Interviewer: The target is serotonin N-acetyltransferase from a sea star (Asteroidea): MENMASPDVCIRKVTEQEVHDAWLIGSLSFPSDETASEERCKFRQREAPDLFWGYYESGKLISITHGTRTLKNELTHESMYTNDPEGTVVCVHSLCTHPEHRGKGVATALMKHLIQHVRDNLVNVTKICLLCHDFLVAFYESVGFQCLGLSQVTFGQMPWYNMVCNIQTDK

The starting design is an 82-residue minibinder: NDDDFIDLSDEEIEAAAKELLDKLEDDFLEYNRNEELIEFGWFMREKYVKDGKLFSLEFRRKAQKIFDRVFDEYYEKYKAEQ

The two are predicted to dock like this:
């Protein structure tokens, strides 16, 4: 048994100055036709900073998530490109971990953090939605999402499944 | 529609799981099963899916059960070697 103390882990909001690094992690993680551009990352950090989070290990950014809010009752193609600060639905558009750090609980910790942040701090949000490929459904179920079936959204070459995590914020 | 879905035997799924997990070697015990399932999904799609075929719900449930069992066997093997 190894005894380790690791006070070096920090989950915090990604700053404007760090967006380039965040974009690079995304570019390593998805096929090019599924990757958010750096301009899209800049948009999301600027317009939805409460939904743009990084996992830092010893000060190094190794995993990111970002998204937007919508007044629609579901994630749509448009939600990838717009943000409504009064949105009642959070749409997560990216969750990715640097290749050298995958498989070790980092993505799990970051997604659980985002869910808790939304529950605690984003009033009027009733659910978190995301799209994932068929083989990722079980992962998102393990962190509290339910699969609603095949999405009508098209993006890239592969089909997407609608995933939802319901949030009860009042009463 | 059978033509739109992946059709792999249990043996093929198990072999794919072992192929992926063999690559993790020395730091296997640092890996999380549910997260490594993500990598398994990408691995199977890259290896076996040529034309945008889908993983049916039935296939995904079967593949996950096989992967989880193989992962746990590997985990116990590496744990015993420590």
């Amino acid at each position: 048994m190894e005894n380790m103390a690791s006070p070096d882990v920090c989950i915090r909001k990604v700053t404007e100055q760090e967006v380039h690094d965040a974009w690079l992690i995304g570019s390593l993680s998805f096929p090019s036709d599924e990757t958010a551009s750096e301009e899209r990352c800049k948009f999301r950090q600027r317009e939805a900073p409460d939904l743009f989070w990084g996992y830092y290990e010893s000060g190094k950014l190794i995993s990111i998530t970002h998204g937007t809010r919508t007044l629609k009752n579901e994630l749509t193609h448009e939600s990838m490109y717009t943000n409504d600060p009064e949105g009642t639905v959070v749409c997560v558009h990216s969750l990715c971990t640097h290749p050298e750090h995958r498989g070790k609980g980092v993505a799990t910790a970051l997604m659980k953090h985002l869910i808790q942040h939304v529950r605690d701090n984003l009033v009027n949000v009733t659910k978190i939605c995301l799209l994932c490929h068929d083989f990722l459904v079980a992962f998102y179920e393990s962190v509290g999402f339910q699969c609603l079936g095949l999405s009508q959204v098209t993006f890239g070459q592969m089909p997407w499944y609608n995933m939802v995590c319901n949030i009860q914020t009042d009463k | 529609n059978d033509d739109d879905f992946i059709d792999l035997s249990d043996e093929e799924i198990e072999a794919a799981a072992k192929e992926l997990l063999d690559k993790l070697e020395d730091d296997f015990l640092e890996y999380n099963r549910n997260e490594e399932l993500i990598e398994f999904g990408w691995f199977m799609r890259e290896k076996y899916v040529k034309d945008g075929k889908l993983f049916s719900l039935e296939f995904r449930r079967k593949a996950q059960k096989i992967f989880d069992r193989v992962f746990d066997e590997y985990y116990e093997k590496y744990k015993a070697e420590q």

Where does it sit?

Designer: Across two neighbouring patches of the target. One is the R102 to G105 loop and the helix that follows it, starting at V106. The other is the helix from D134 to S142, with M158, P159 and Y161 nearby. The binder approaches with its second helix, the loops on either side and the start of its third helix. Every structure and outcome here is computed, and nothing has been measured.

Interviewer: Each mutant is compared with the incumbent, the best design so far. How does binding shift, if at all, with E30->R?

Designer: It is predicted to shift sharply downward. E30, in the binder loop before helix 2, lies against the target's K104 and forms a salt bridge with it. Arginine puts a positive charge beside that lysine, and no reliable complex emerges. Attraction has probably become repulsion, so E30 stays.

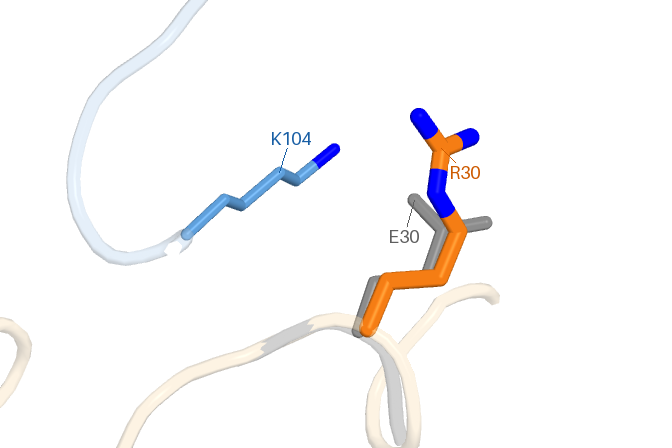
E30->R beside the target's K104, with the old side chain in gray, the new one in orange and target residues in blue. In every panel, a dashed line is a polar contact in that particular model; a bond that most other predictions lack is treated as absent in the text.

Interviewer: Weaker or stronger: the binder with K23->E?

Designer: Stronger, by prediction, and this mutant becomes the incumbent. Position 23 is in binder helix 1, where neither side chain keeps in touch with the target, so the contacts don't explain the gain. Extra negative charge might suit the target's basic loop from a distance, but that is a guess.

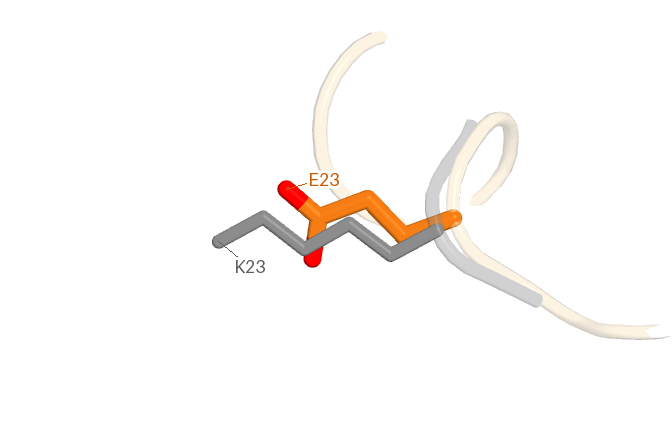
K23->E, with no target residue near enough to be drawn.

Interviewer: What's the likely effect of E35->R?

Designer: Likely a large loss in binding. E35, in binder helix 2, hydrogen-bonds to the target's backbone from K104 through T108, and to the T108 side chain, while nestling against G103, G105, A107 and F139. The start of a helix exposes backbone NH groups, a natural cradle for a carboxylate. Arginine is longer, positive and itself a hydrogen-bond donor, which may be why this mutant finds no dependable placement.

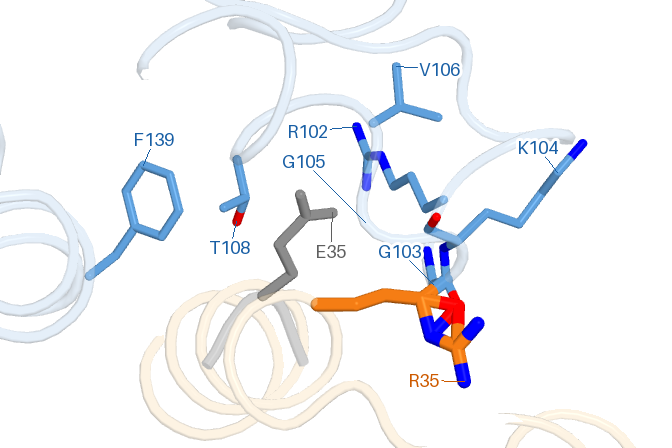
E35->R among the target's R102 to V106, T108 and F139.

Interviewer: Are N34->L, E39->Q, F40->S and L54->F together harmful or helpful to the complex?

Designer: Very harmful, the prediction says. In the incumbent's helix 2, N34 rests on the target's S142 and E39 on R102, while F40 makes no lasting target contact. L54, in the following loop, meets P159. The mutant has no trustworthy docked structure. Lost charge at 39 or lost bulk at 40 could contribute, but this combination can't tell us which change is responsible.

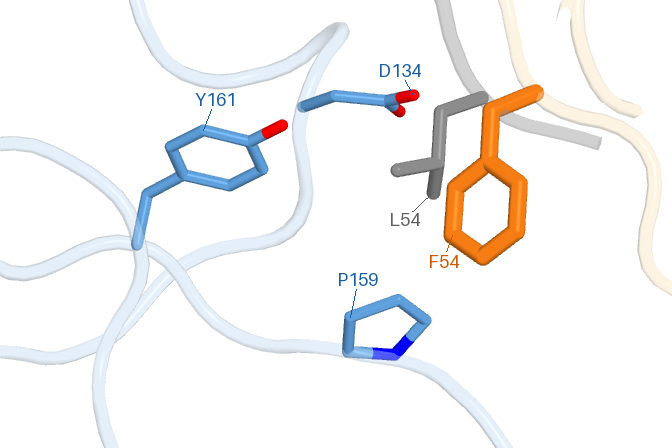
L54->F, overlaid on the incumbent's pose, near the target's D134, P159 and Y161.

Interviewer: Which way, if any, does binding move with E35->F?

Designer: Far downward in the prediction. Glutamate does touch the target's nonpolar A107 and F139, but a phenyl ring can't replace its hydrogen bonds to the K104 to T108 backbone. With the ring there, the binding mode becomes uncertain. I infer that covering those polar groups without satisfying them is costly.

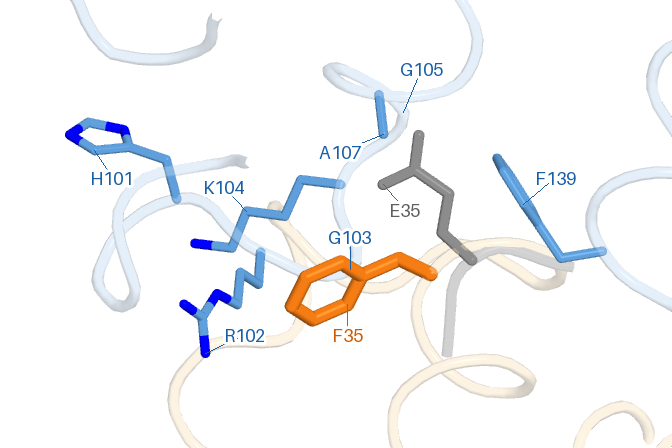
E35->F, overlaid on the incumbent's pose, among the target's H101 to G105, A107 and F139.

Interviewer: Is the binder weaker or stronger with E39->Q alone?

Designer: Predicted weaker, so the incumbent keeps E39. That glutamate lies along the target's R102, whereas glutamine only grazes it. The two are similar in size, which points to the negative charge as what keeps the arginine close. The drop is smaller than when this change came with three others, so it probably explains only part of that result.

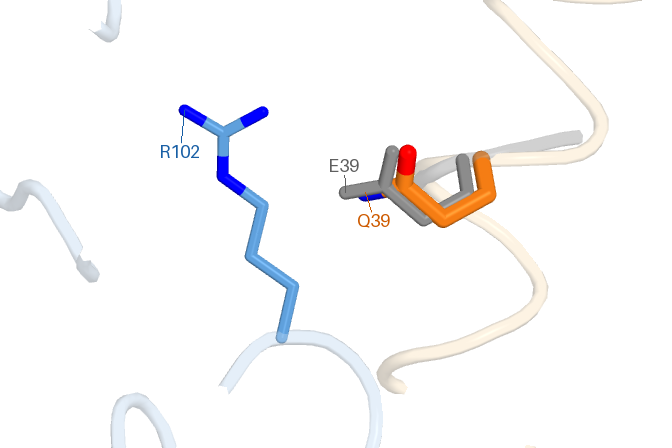
E39->Q next to the target's R102.

Interviewer: What should we expect from R60->M?

Designer: A predicted gain in binding, and a new incumbent. R60, in binder helix 3, leans on the target's D134 and hydrogen-bonds to its backbone. Methionine gives up that bond but touches both D134 and F135. Around it, binder L57 gains contact with V137 and Y161, and binder Q64 hydrogen-bonds to the F135 backbone. Meanwhile binder R45 loses its salt bridge to D134, F55 its backbone hydrogen bond to D134, and E35 its contact with F139. A flexible nonpolar side chain seems to let helix 3 settle closer, outweighing those losses.

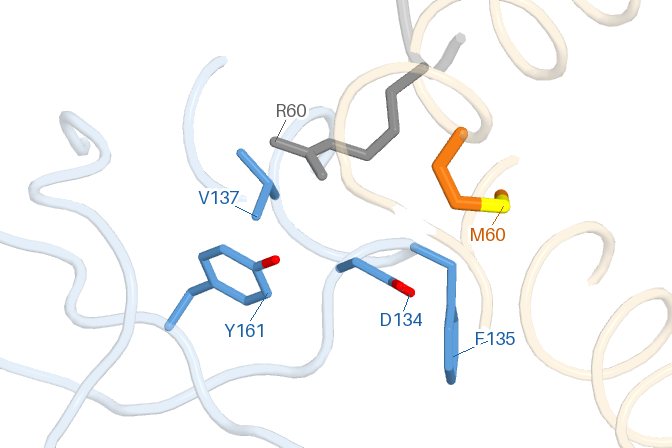
R60->M with the target's D134, F135, V137 and Y161.

Interviewer: Do E35->R, E39->L, G41->A and M60->F help or harm the complex?

Designer: They are predicted to harm it severely, and none is kept. They remove the glutamate cradled by the target's backbone and the one beside R102. They also enlarge G41, which just brushes the target's F135 from helix 2, and put a rigid ring where M60 meets D134 and F135. No convincing arrangement results. E35->R caused a comparable fall alone, so we learn little about the other changes.

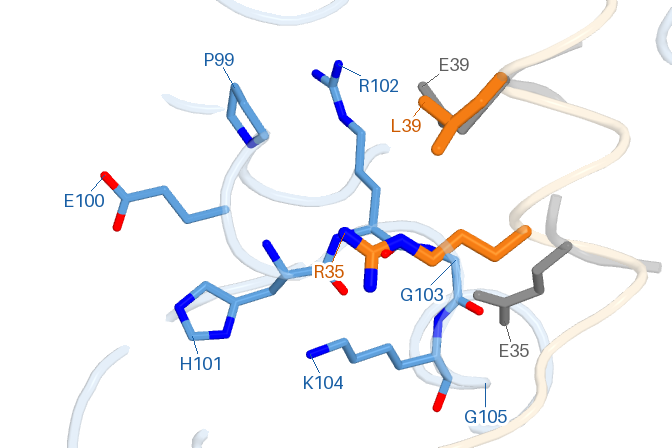
E35->R and E39->L, overlaid on the incumbent's pose, beside the target's P99 to G105.

Interviewer: How does binding shift with E35->Q?

Designer: Steeply downward, as computed. Glutamine has nearly the shape of glutamate, yet the model can no longer place the binder with confidence. The amide removes the charge and swaps an accepting oxygen for a donating NH2, a poor match for the target's backbone NH groups. Taken with arginine and phenylalanine, this suggests the pocket needs the carboxylate itself.

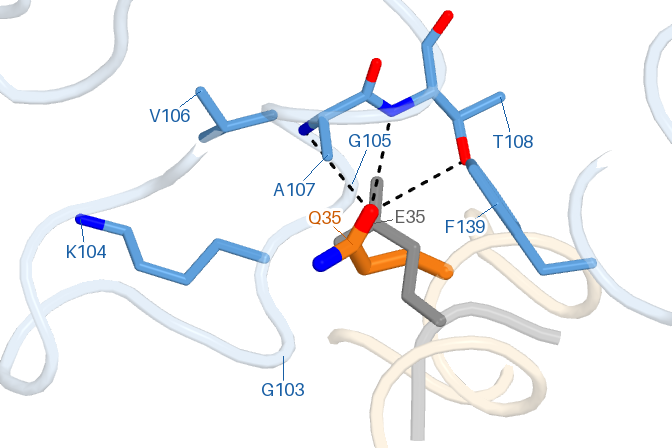
E35->Q with the target's G103 to T108 and F139.

Interviewer: Weaker or stronger with L54->Y?

Designer: Predicted stronger, and it takes over as incumbent. Both residues rest on the target's P159, but aromatic rings stack well on proline, which may give tyrosine the edge. Elsewhere, binder N32 gains contact with K104 and G105, and E35 regains F139. Binder D27 loses its salt bridge to K104, E35 packs less against T108, and R45 leaves F135. The gain may therefore reflect a small overall resettling too.

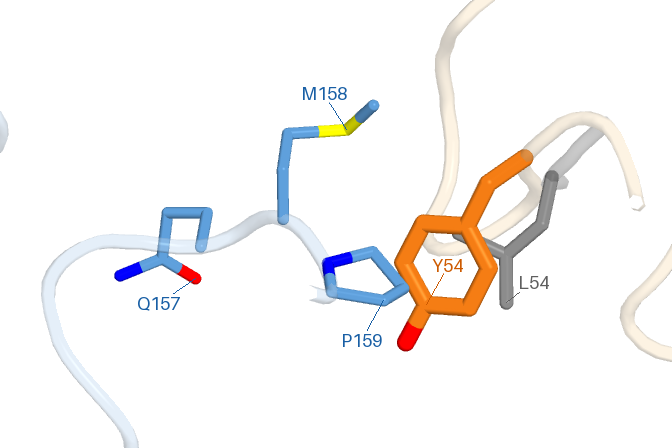
L54->Y near the target's Q157, M158 and P159.

Interviewer: What's the likely effect of R45->Y?

Designer: Likely no real change in binding, so the incumbent stays. R45, in binder helix 2, now touches the target's P31 and M158 and forms a salt bridge with the target's E34. Tyrosine keeps M158, lies against D134 and F135, and hydrogen-bonds to D134. Binder D27 recovers its bridge to K104, and binder L37 reaches A138. It looks like an even trade between two sets of contacts.

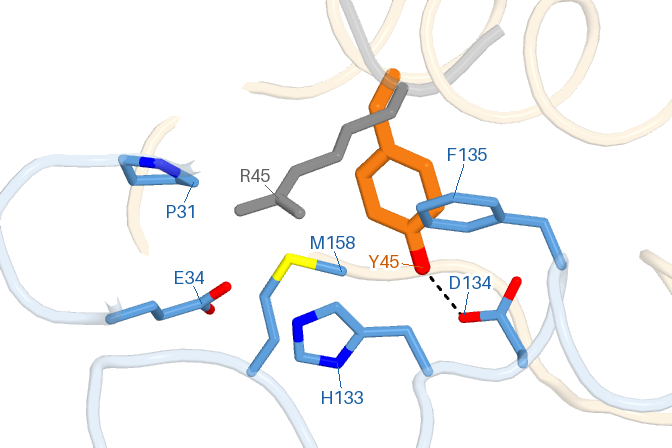
R45->Y with the target's P31, E34, H133, D134, F135 and M158.

Interviewer: Are I38->V, W42->M, R45->Y and F71->W harmful or helpful as a set?

Designer: Helpful, according to the prediction, and all four enter the incumbent. In helix 2, V38 covers the target's F135, L136 and F139, as isoleucine did. M42 keeps tryptophan's contact with F135 but gives up P31. Y45 again hydrogen-bonds to D134 and touches F135 and M158. Position 71, in helix 3, has no persistent target contact either way. Binder E35 adds a hydrogen bond to the G103 backbone, while E39 loses a salt bridge to R102 but stays against it. R45->Y was roughly neutral alone. Perhaps smaller neighbours help it fit, but no single change can take the credit.

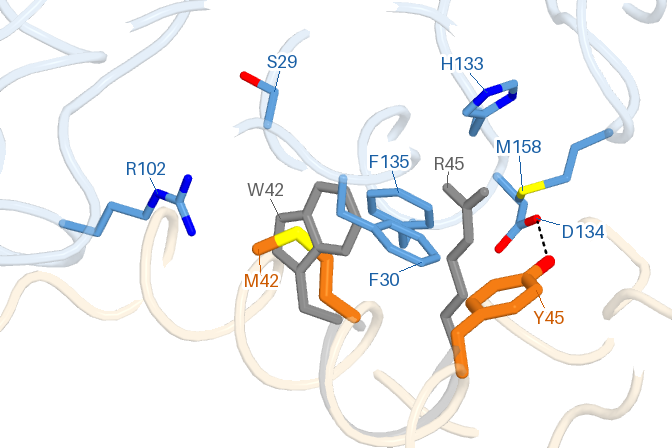
R45->Y and W42->M with the target's S29, F30, R102, H133 to F135 and M158.

Interviewer: Does binding shift with L57->I?

Designer: It isn't predicted to shift appreciably, and L57 stays. From binder helix 3, leucine and isoleucine both touch the target's D134, V137 and Y161. This patch apparently accepts either branching pattern in a nonpolar side chain of that size.

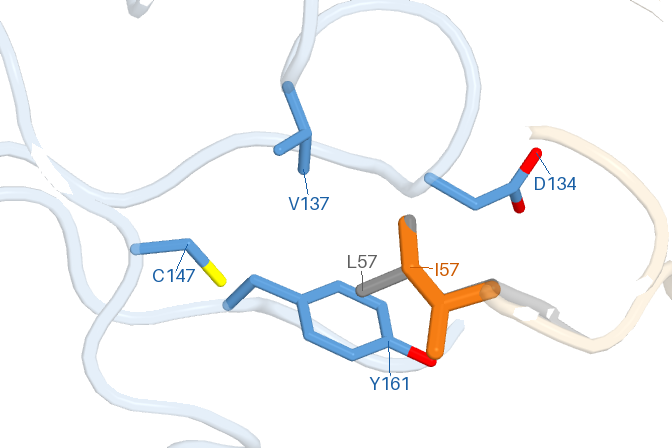
L57->I with the target's D134, V137, C147 and Y161.

Interviewer: Weaker or stronger: the binder with N34->S, V38->I, Y45->V and Y54->M?

Designer: Much weaker in the prediction, so the incumbent holds. N34 sat against the target's S142, but serine only skims S142, T108 and F139. I38 keeps L136 and F139 while losing F135. V45 touches the target's F30 and F135, but forfeits M158 and the hydrogen bond to D134. M54 still meets P159, without a ring to stack. Thinner contact at several places plausibly adds up, though the shares can't be separated.

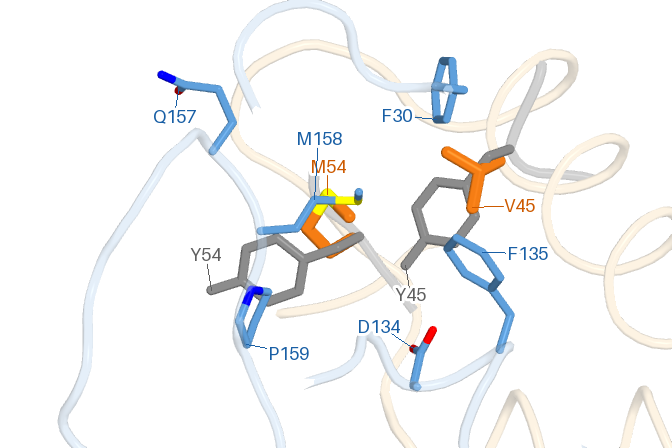
Y45->V and Y54->M with the target's F30, D134, F135 and Q157 to P159.

Interviewer: And the likely effect of M42->E?

Designer: Likely no real change in binding, and M42 remains. Both side chains touch the target's F135. Glutamate may lay its methylene groups on the ring and leave its charge in solvent, which would explain the tolerance.

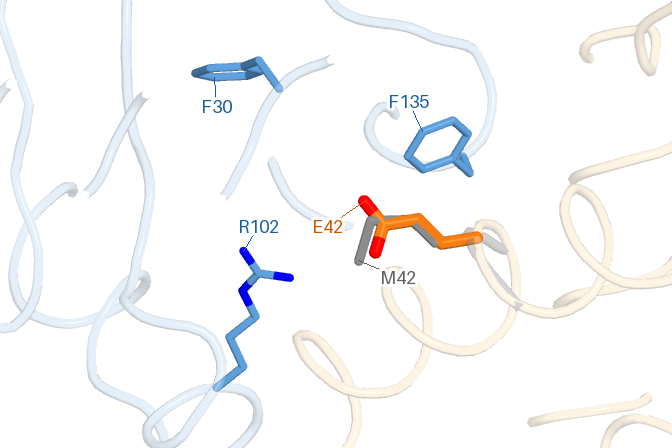
M42->E with the target's F30, R102 and F135.

Interviewer: Which design is best overall?

Designer: The one carrying K23->E, I38->V, W42->M, R45->Y, L54->Y, R60->M and F71->W. It is predicted to bind far better than the start, with a confidently modelled interface. Its sequence is: NDDDFIDLSDEEIEAAAKELLDELEDDFLEYNRNEELVEFGMFMYEKYVKDGKYFSLEFMRKAQKIFDRVWDEYYEKYKAEQ

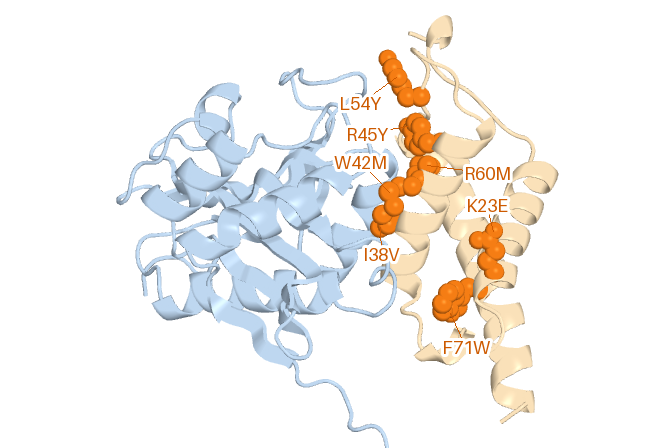
The whole final complex, with the target in pale blue, the binder in pale orange and the side chains that differ from the start as orange spheres.

Interviewer: So what does this target want from a binder?

Designer: The predictions favor acidic side chains along the target's loop. Above all, they favor binder E35 in the backbone cradle from G103 to T108, flanked by E30 against K104 and E39 against R102.

On the other patch they favor mostly nonpolar cover: binder V38 over the target's F135, L136 and F139, methionine at 60 beside F135, leucine or isoleucine at 57 against V137 and Y161, and tyrosine at 54 on P159. At that patch's edge, binder Q64 hydrogen-bonds to the F135 backbone and R61 pairs with E141, though neither is varied here. Binder position 42 accepts methionine or glutamate, and 45 accepts arginine or tyrosine. Glutamate at 23 is favored despite lying off the interface.

They argue against replacing E35, even with glutamine, against a positive charge facing K104, and against neutralizing E39. Less certainly, they warn against trimming the side chains at binder positions 34, 45 and 54 together.